Client: What surface does my nanobody cover on the late promoter transcription accessory protein?

Target: MRYQDVVIERLRQGLASVDHGIAQTFVDECSSPASSLYEFSDRVNRHFAGLLQTCGVKPQPRDFEVPEDNDAIPYWIEDLENRVHPVLKSTRGKKDGTESTAA

Starting binder: QVQLQESGGGLVQPGGSLRLSCAASGFTISDNNMYWVRQAPEKGLEWVSTIMRYRGTIYYKDSVKGRFTVSRDNAKNTLYLQMNSLKPEDAAQYYCATRDPYSRNYAYRGQGTQVTVSS

Backbone model:
């Protein structure tokens, strides 16, 4: 099994625990065969940067770059989830008071 | 021209400490993901630690976590590995490295510095 498939499935599972639609969109955008690690990393980084931008969070370039060394990947996944999941939960379920001055 | 030069290795007793240095030239270390790897006589090349370029997040192999600390000095363009509570299993040739962002191969690494742990 390619490490890219493992990364995709692990990230999908975490996203599905928050929102199945977000998880499906991630798979649709990132699971196509990539010709290189650089291409795969670029897709993943753009996906999560874009996702956070839809939540009003302004990421820095390459905030979600996949590390080149396979041994770092489990730690990178945990770090990513700690940064992303709270933002998603706050935006989709508990965005009271941050954007609702008129509503 | 990219160059990496490791130094600071030596002979130390178990429980001792060493500080390795990796002087870089031809590129800026804070603009690149940087790695510490090691090669022991009985094992192949083994990942030790990564420092990510943008956030500076540091990941450690579990067996060195809490004992090893990575840092960088941007003014000297130098990466450091502080190794405390050294064990015989830490004995190895240590390399700092960066990878070609186009491939996963270590594109640049130095000649390494030897760490020997014995009583």
């Amino acid at each position: 099994m390619r490490y890219q498939d493992v990364v995709i499935e692990r990230l999908r599972q975490g996203l599905a625990s928050v929102d199945h639609g977000i998880a499906q969109t991630f798979v649709d955008e990132c699971s196509s065969p990539a010709s290189s690690l650089y291409e795969f990393s670029d897709r993943v980084n753009r996906h999560f940067a874009g996702l956070l931008q839809t939540c009003g969070v302004k990421p820095q370039p390459r905030d979600f770059e996949v590390p080149e060394d396979n041994d770092a990947i489990p730690y990178w996944i945990e770090d990513l989830e700690n940064r992303v999941h709270p933002v998603l939960k706050s935006t989709r379920g508990k965005k009271d008071g941050t954007e609702s001055t008129a509503a | 021209q990219v160059q990496l030069q490791e130094s600071g290795g030596g002979l130390v007793q178990p429980g001792g400490s060493l500080r390795l240095s990796c002087a870089a030239s031809g590129f800026t270390i804070s603009d690149n993901n940087m790695y510490w790897v090691r090669q022991a006589p009985e094992k192949g090349l083994e990942w030790v630690s990564t420092i990510m370029r943008y956030r500076g997040t540091i990941y450690y192999k579990d067996s060195v976590k809490g004992r090893f600390t990575v840092s960088r000095d941007n003014a000297k363009n130098t990466l450091y590995l502080q190794m405390n509570s050294l064990k015989p299993e830490d004995a190895a040739q240590y390399y700092c490295a960066t990878r070609d962002p186009y491939s996963r191969n270590y594109a640049y690494r130095g000649q390494g510095t030897q760490v020997t742990v014995s009583s």

Consultant: Mainly an acidic target loop carrying Glu65, Glu68 and Asp69, the following helix with Tyr75, Trp76 and Asp79, and a patch around Leu37 and Tyr38. Numbering runs sequentially along each chain, without an antibody scheme. However believable, the structures and binding effects here are computed, not measured.

Client: The start is our baseline. Binder Arg53 pairs with target Glu65 near Arg62, while binder Arg104 touches target Tyr3, Leu37, Glu68 and Asn70. So if I introduce arginine 53 to glutamine and arginine 104 to tryptophan, does binding go down?

Consultant: Yes, predicted binding drops sharply, and no reliable complex emerges. Removing two positive charges probably costs attraction to this acidic surface.

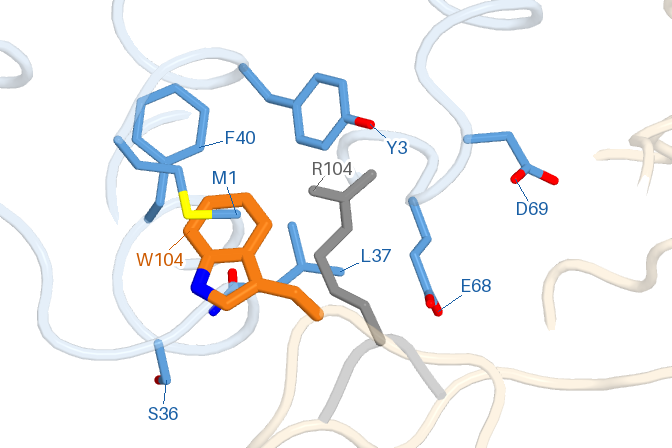
Arginine 104 to tryptophan, with the old side chain gray, the new one orange, and target residues including Tyr3, Leu37 and Glu68 blue. Dashes in these pictures mark polar contacts in a single prediction; the text counts only contacts that most of the models share.

Client: Binder Thr50 hydrogen-bonds to target Asp69, and binder Met52 rests on target Pro67. Would a mutant with threonine 50 to tryptophan and methionine 52 to tryptophan be preferred over the baseline?

Consultant: No, the baseline is predicted to bind far better. The mutant's placement is uncertain, but two bulky rings may crowd the target loop.

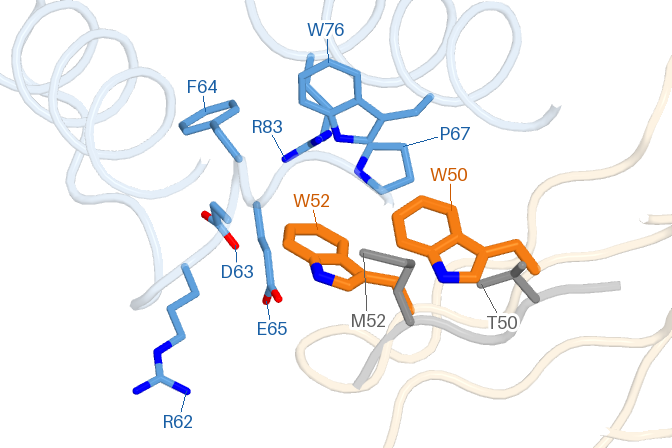
Threonine 50 and methionine 52 to tryptophan, with target Glu65, Pro67 and Trp76.

Client: On the target, binder Tyr35 contacts Glu68 and Asp69, binder Tyr59 lies against Tyr75, Trp76 and Asp79, and binder Tyr102 grazes Ser36 and Tyr38. True or false: with tyrosine 35 to asparagine, tyrosine 59 to lysine and tyrosine 102 to threonine, binding falls below the baseline's.

Consultant: True, it is expected to bind much less well. New contacts are unresolved; losing three rings plausibly strips away packing surface.

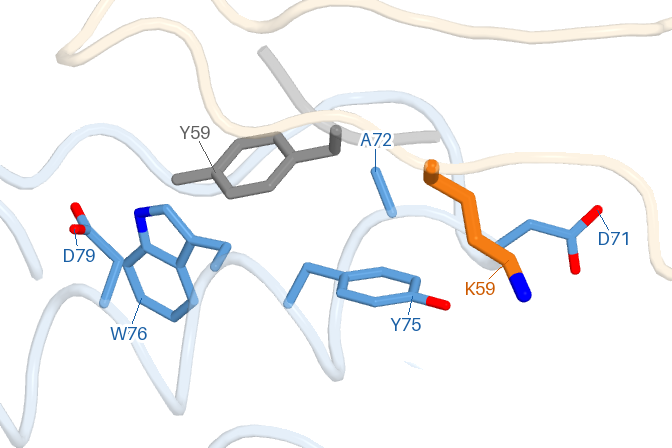
Tyrosine 59 to lysine, with target Tyr75, Trp76 and Asp79.

Client: Take threonine 50 to serine and arginine 53 to aspartate, where the originals bond to target Asp69 and Glu65 respectively. Is binding lost?

Consultant: Yes, computed binding declines steeply, with no dependable arrangement. Aspartate could repel the glutamate that arginine attracts, though the serine may also contribute.

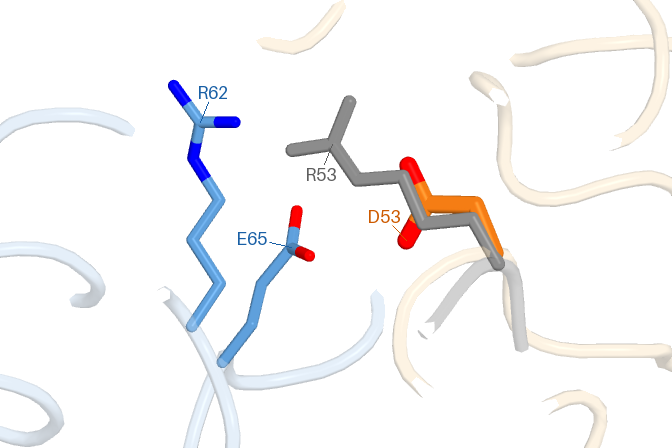
Arginine 53 to aspartate, overlaid on the baseline pose with target Arg62 and Glu65.

Client: Binder Tyr35 hydrogen-bonds to target Glu68 and touches Asp69, and binder Arg99 leans on both. Is binding better with tyrosine 35 to lysine and arginine 99 to tyrosine?

Consultant: Yes, far better in the prediction, so both mutations enter the baseline. Binder Tyr99 sits against target Glu68, while binder Lys35 only brushes target Asp69. A ring may fit this loop better than arginine does, but the contacts don't clearly explain so large a gain.

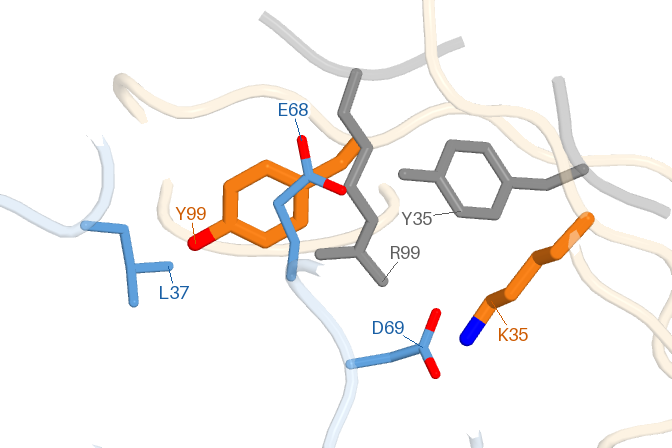
Arginine 99 to tyrosine and tyrosine 35 to lysine, with target Leu37, Glu68 and Asp69.

Client: Binder Met52 now touches target Glu65 and Pro67. Binder Arg55 salt-bridges to target Asp79 and lies against Asp63 and Arg83. Tag methionine 52 to valine plus arginine 55 to phenylalanine: better, worse or tie.

Consultant: Worse, by a wide predicted margin, and without a trustworthy pose. Phenylalanine cannot keep the salt bridge, and valine may be too short to reach the loop.

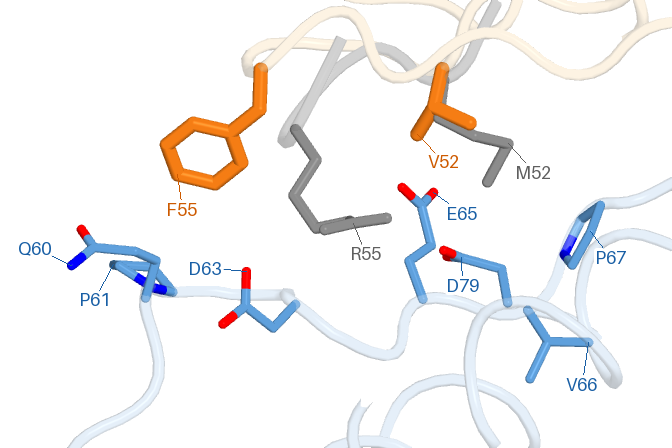
Arginine 55 to phenylalanine and methionine 52 to valine, overlaid on the baseline pose with target Glu65, Pro67 and Asp79.

Client: Binder Arg53 pairs with target Glu65, and binder Tyr99 meets target Glu68. If I introduce arginine 53 to tyrosine and tyrosine 99 to arginine, does binding go down?

Consultant: Yes, modelled binding drops heavily. Binder Tyr53 rests on target Arg62. Binder Arg99 and Lys35 both form salt bridges to target Glu68, but binder Asn33 loses its hold there, and binder Tyr54 leaves target Arg62. Apparently the new charge pairs cannot make up for what is lost.

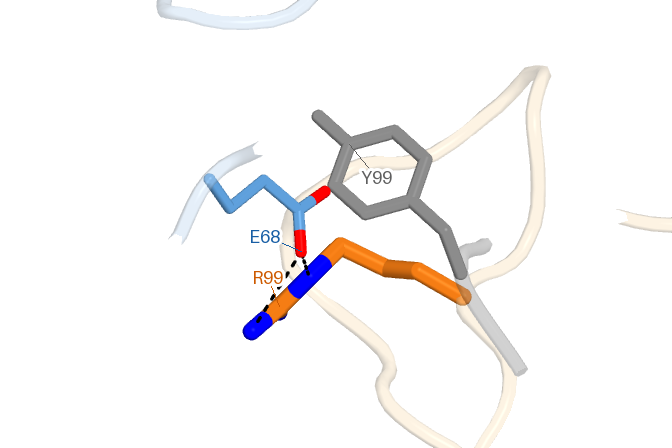
Tyrosine 99 to arginine beside target Glu68, with the baseline overlaid on the new pose.

Client: Binder Asn32 has no stable contact, binder Lys35 skims target Asp69, and binder Tyr54 covers target Arg62 and Glu65. Would asparagine 32 to tyrosine, lysine 35 to tyrosine and tyrosine 54 to phenylalanine be preferred over the baseline?

Consultant: Yes, this mutant is predicted to bind better and becomes the baseline. Binder Tyr35 hydrogen-bonds to target Glu68 and to the backbone of Glu68 and Asp69. Binder Phe54 keeps the old packing, Tyr32 makes no lasting contact, and Tyr99 and Pro101 gain packing. The Tyr35 bonds are a plausible cause, though no mutation is isolated.

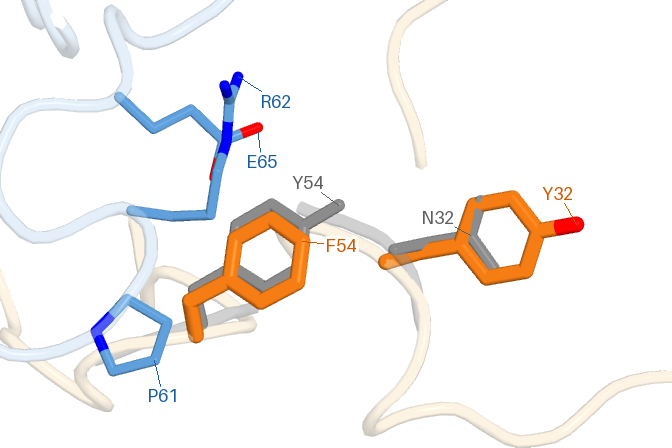
Tyrosine 54 to phenylalanine and asparagine 32 to tyrosine, with target Pro61, Arg62 and Glu65.

Client: Binder Tyr35 grips the target loop, binder Tyr59 the helix, and binder Tyr102 target Ser36 and Tyr38. True or false: with tyrosine 35 to arginine, tyrosine 59 to serine and tyrosine 102 to phenylalanine, it no longer binds as well.

Consultant: True, predicted binding is far weaker. With no settled structure, I can only suspect lost hydrogen bonds and ring packing.

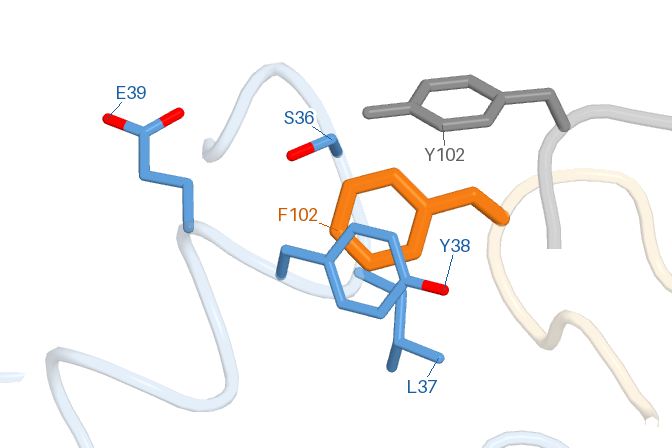
Tyrosine 102 to phenylalanine, overlaid on the baseline pose with target Ser36 and Tyr38.

Client: Consider phenylalanine 54 to aspartate, tyrosine 99 to glycine and tyrosine 102 to histidine. Those rings cover target Arg62 and Glu65, Glu68 and Asp69, and Ser36 and Tyr38, respectively. Is binding lost?

Consultant: Yes, it declines greatly in the prediction, and the binder sits differently. Its Asp54 just grazes target Gln60, while its Gly99 and His102 hold nothing consistently. Together the rings probably help set the orientation.

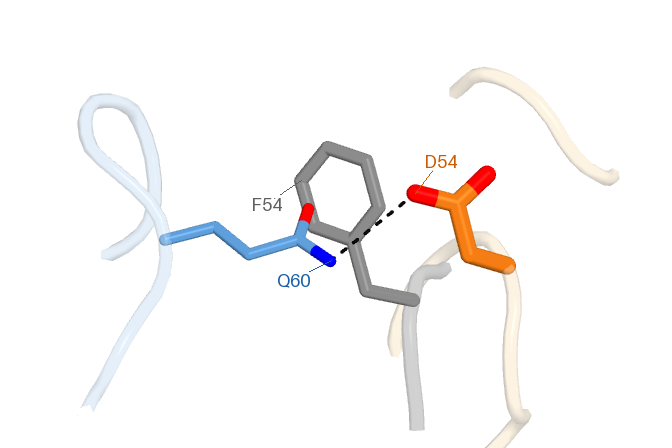
Phenylalanine 54 to aspartate near target Gln60, with the baseline overlaid on the new pose.

Client: Binder Met52 and Tyr99 lie along the acidic loop, while its Ile58 has no regular partner. Is binding better with methionine 52 to arginine, isoleucine 58 to threonine and tyrosine 99 to arginine?

Consultant: No, it is computed to be much worse, with no clear docking position. Added positive charge seems a poor substitute for close packing.

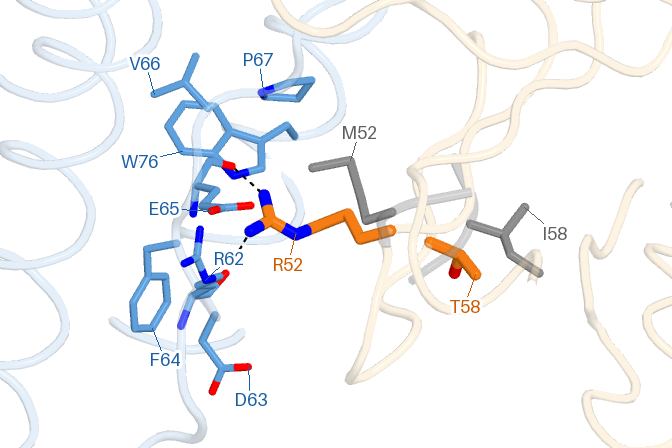
Methionine 52 to arginine and isoleucine 58 to threonine, with target Glu65, Pro67 and Trp76.

Client: Take tyrosine 32 to asparagine, methionine 52 to asparagine and isoleucine 58 to threonine. Only the methionine steadily touches the target, at Glu65 and Pro67. Better, worse or tie?

Consultant: Worse, with a large predicted loss and uncertain contacts. A short polar side chain probably covers the proline poorly, although the other mutations could alter the binder's shape.

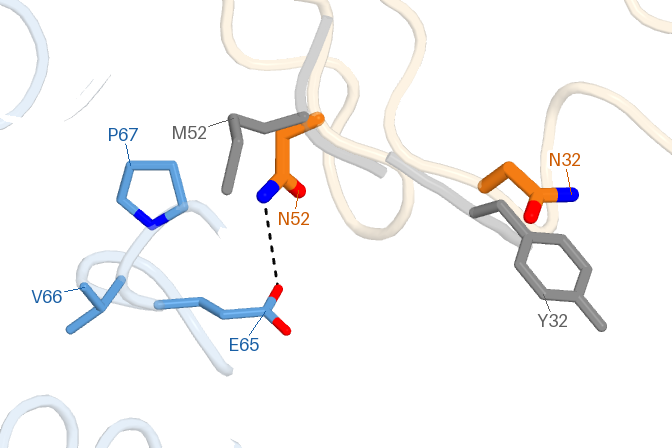
Methionine 52 and tyrosine 32 to asparagine, with target Glu65, Val66 and Pro67.

Client: Binder Arg55 and Tyr59 both bond to target Asp79. So if I introduce arginine 55 to lysine and tyrosine 59 to glutamate, does binding go down?

Consultant: Yes, it is expected to drop a long way, and no convincing complex forms. Lysine keeps the charge, but glutamate likely sacrifices aromatic packing and repels that aspartate.

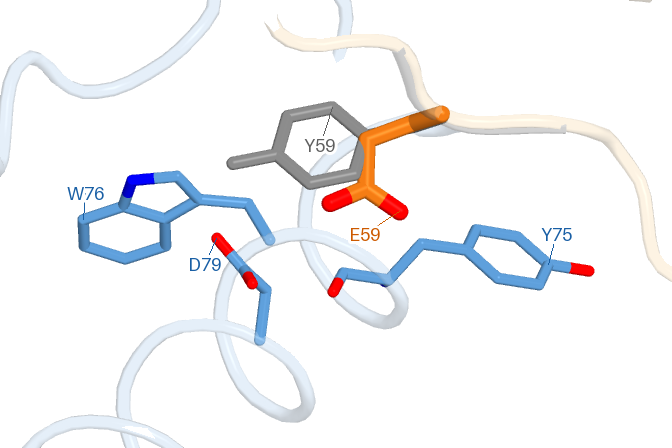
Tyrosine 59 to glutamate, overlaid on the baseline pose with target Tyr75, Trp76 and Asp79.

Client: Binder Asn33 hydrogen-bonds to target Glu68, and binder Arg53 pairs with target Glu65. Would asparagine 33 to arginine with arginine 53 to histidine be preferred?

Consultant: No, the baseline's modelled binding is far better. The mutant cannot be placed reliably. Arginine may be too large for asparagine's space, and mostly neutral histidine would poorly sustain a salt bridge.

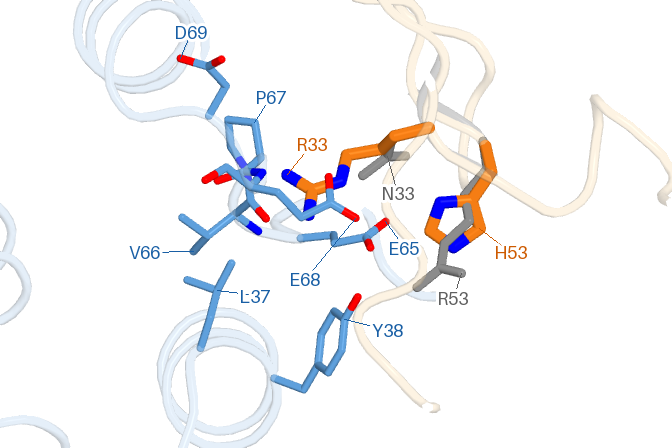
Asparagine 33 to arginine and arginine 53 to histidine, overlaid on the baseline pose with target Glu65 and Glu68.

Client: Binder Arg55 pairs with target Asp79, and binder Tyr99 covers target Glu68 and Asp69. True or false: arginine 55 to aspartate with tyrosine 99 to arginine binds less well than the baseline.

Consultant: True, far less well by prediction. The geometry is unresolved, but setting an acid opposite an acid while removing a ring could weaken both patches.

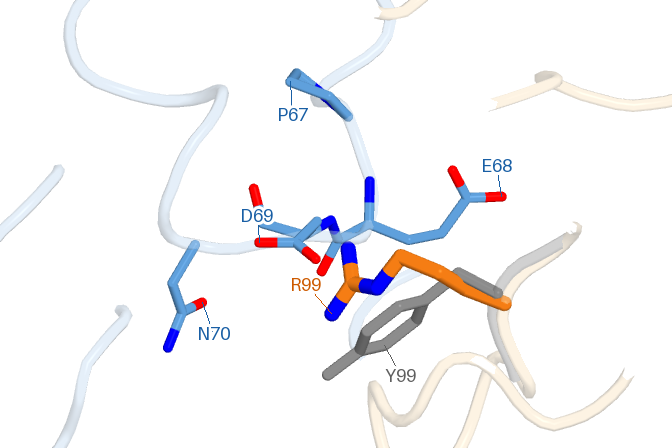
Tyrosine 99 to arginine, overlaid on the baseline pose with target Glu68 and Asp69.

Client: Binder Arg53 holds target Glu65, and binder Tyr59 meets target Tyr75, Trp76 and Asp79. Is binding lost with arginine 53 to histidine and tyrosine 59 to serine?

Consultant: Yes, predicted binding declines severely, leaving no credible pose. The shorter side chains probably loosen the hold on loop and helix together.

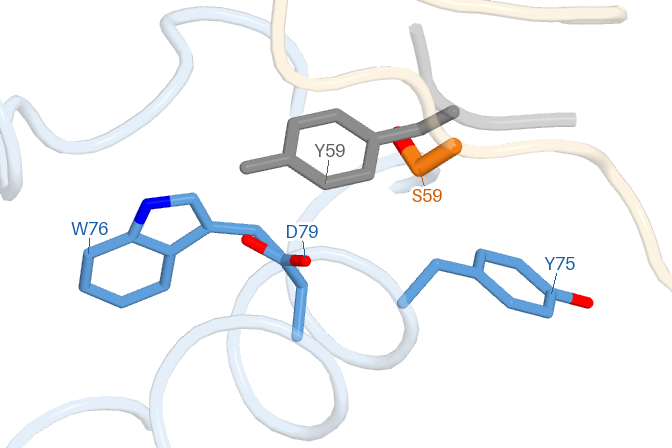
Tyrosine 59 to serine, with target Tyr75, Trp76 and Asp79.

Client: Binder Met52 rests on target Glu65 and Pro67, and binder Tyr99 on target Glu68 and Asp69. Is binding better with methionine 52 to arginine and tyrosine 99 to arginine?

Consultant: No, much worse as computed, with no firm contacts to describe. This pair does harm even with binder Ile58 intact, again suggesting that fit matters more here than added charge.

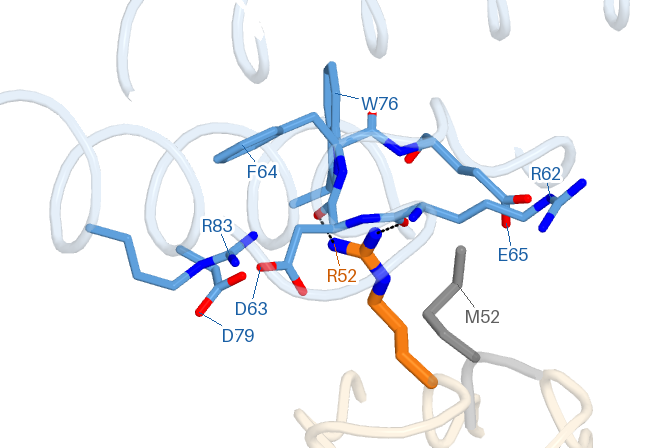
Methionine 52 to arginine, with target Glu65, Trp76 and Asp79.

Client: Which design ranks highest overall?

Consultant: The one differing from the start by asparagine 32 to tyrosine, tyrosine 54 to phenylalanine and arginine 99 to tyrosine, with binder Tyr35 restored. It is predicted to bind far better than the start, with moderate confidence in its interface.

Its sequence: QVQLQESGGGLVQPGGSLRLSCAASGFTISDYNMYWVRQAPEKGLEWVSTIMRFRGTIYYKDSVKGRFTVSRDNAKNTLYLQMNSLKPEDAAQYYCATYDPYSRNYAYRGQGTQVTVSS

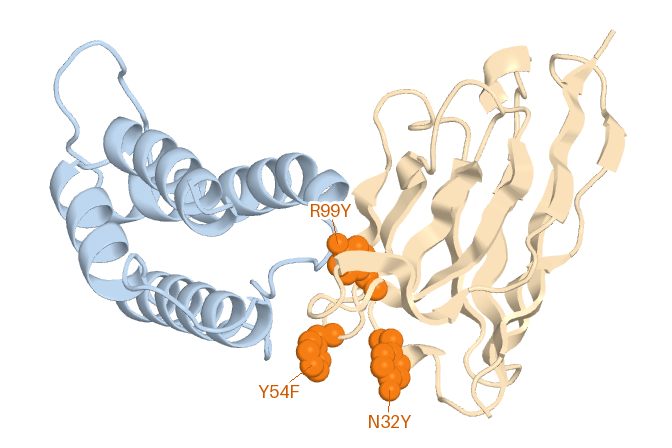
The whole complex, target pale blue and binder pale orange, with side chains that differ from the start as orange spheres.

Client: What does this target want from a binder?

Consultant: Around target Glu68 and Asp69, the predictions favor neutral hydrogen bonding and ring packing, supplied by binder Asn33, Tyr35 and Tyr99. They favor positive charge at particular spots: binder Arg53 facing target Glu65, and binder Arg55 facing target Asp79. They also favor hydrophobic Met52 on target Pro67, and binder rings at 54 against target Arg62, at 59 against the helix, and at 102 against target Tyr38.

Since the mutations come in groups, each position's preference is an inference. Still, the predictions argue against shrinking those rings, adding acids at binder positions 53, 54, 55 or 59, crowding 50 and 52, or adding arginines simply because the target is acidic.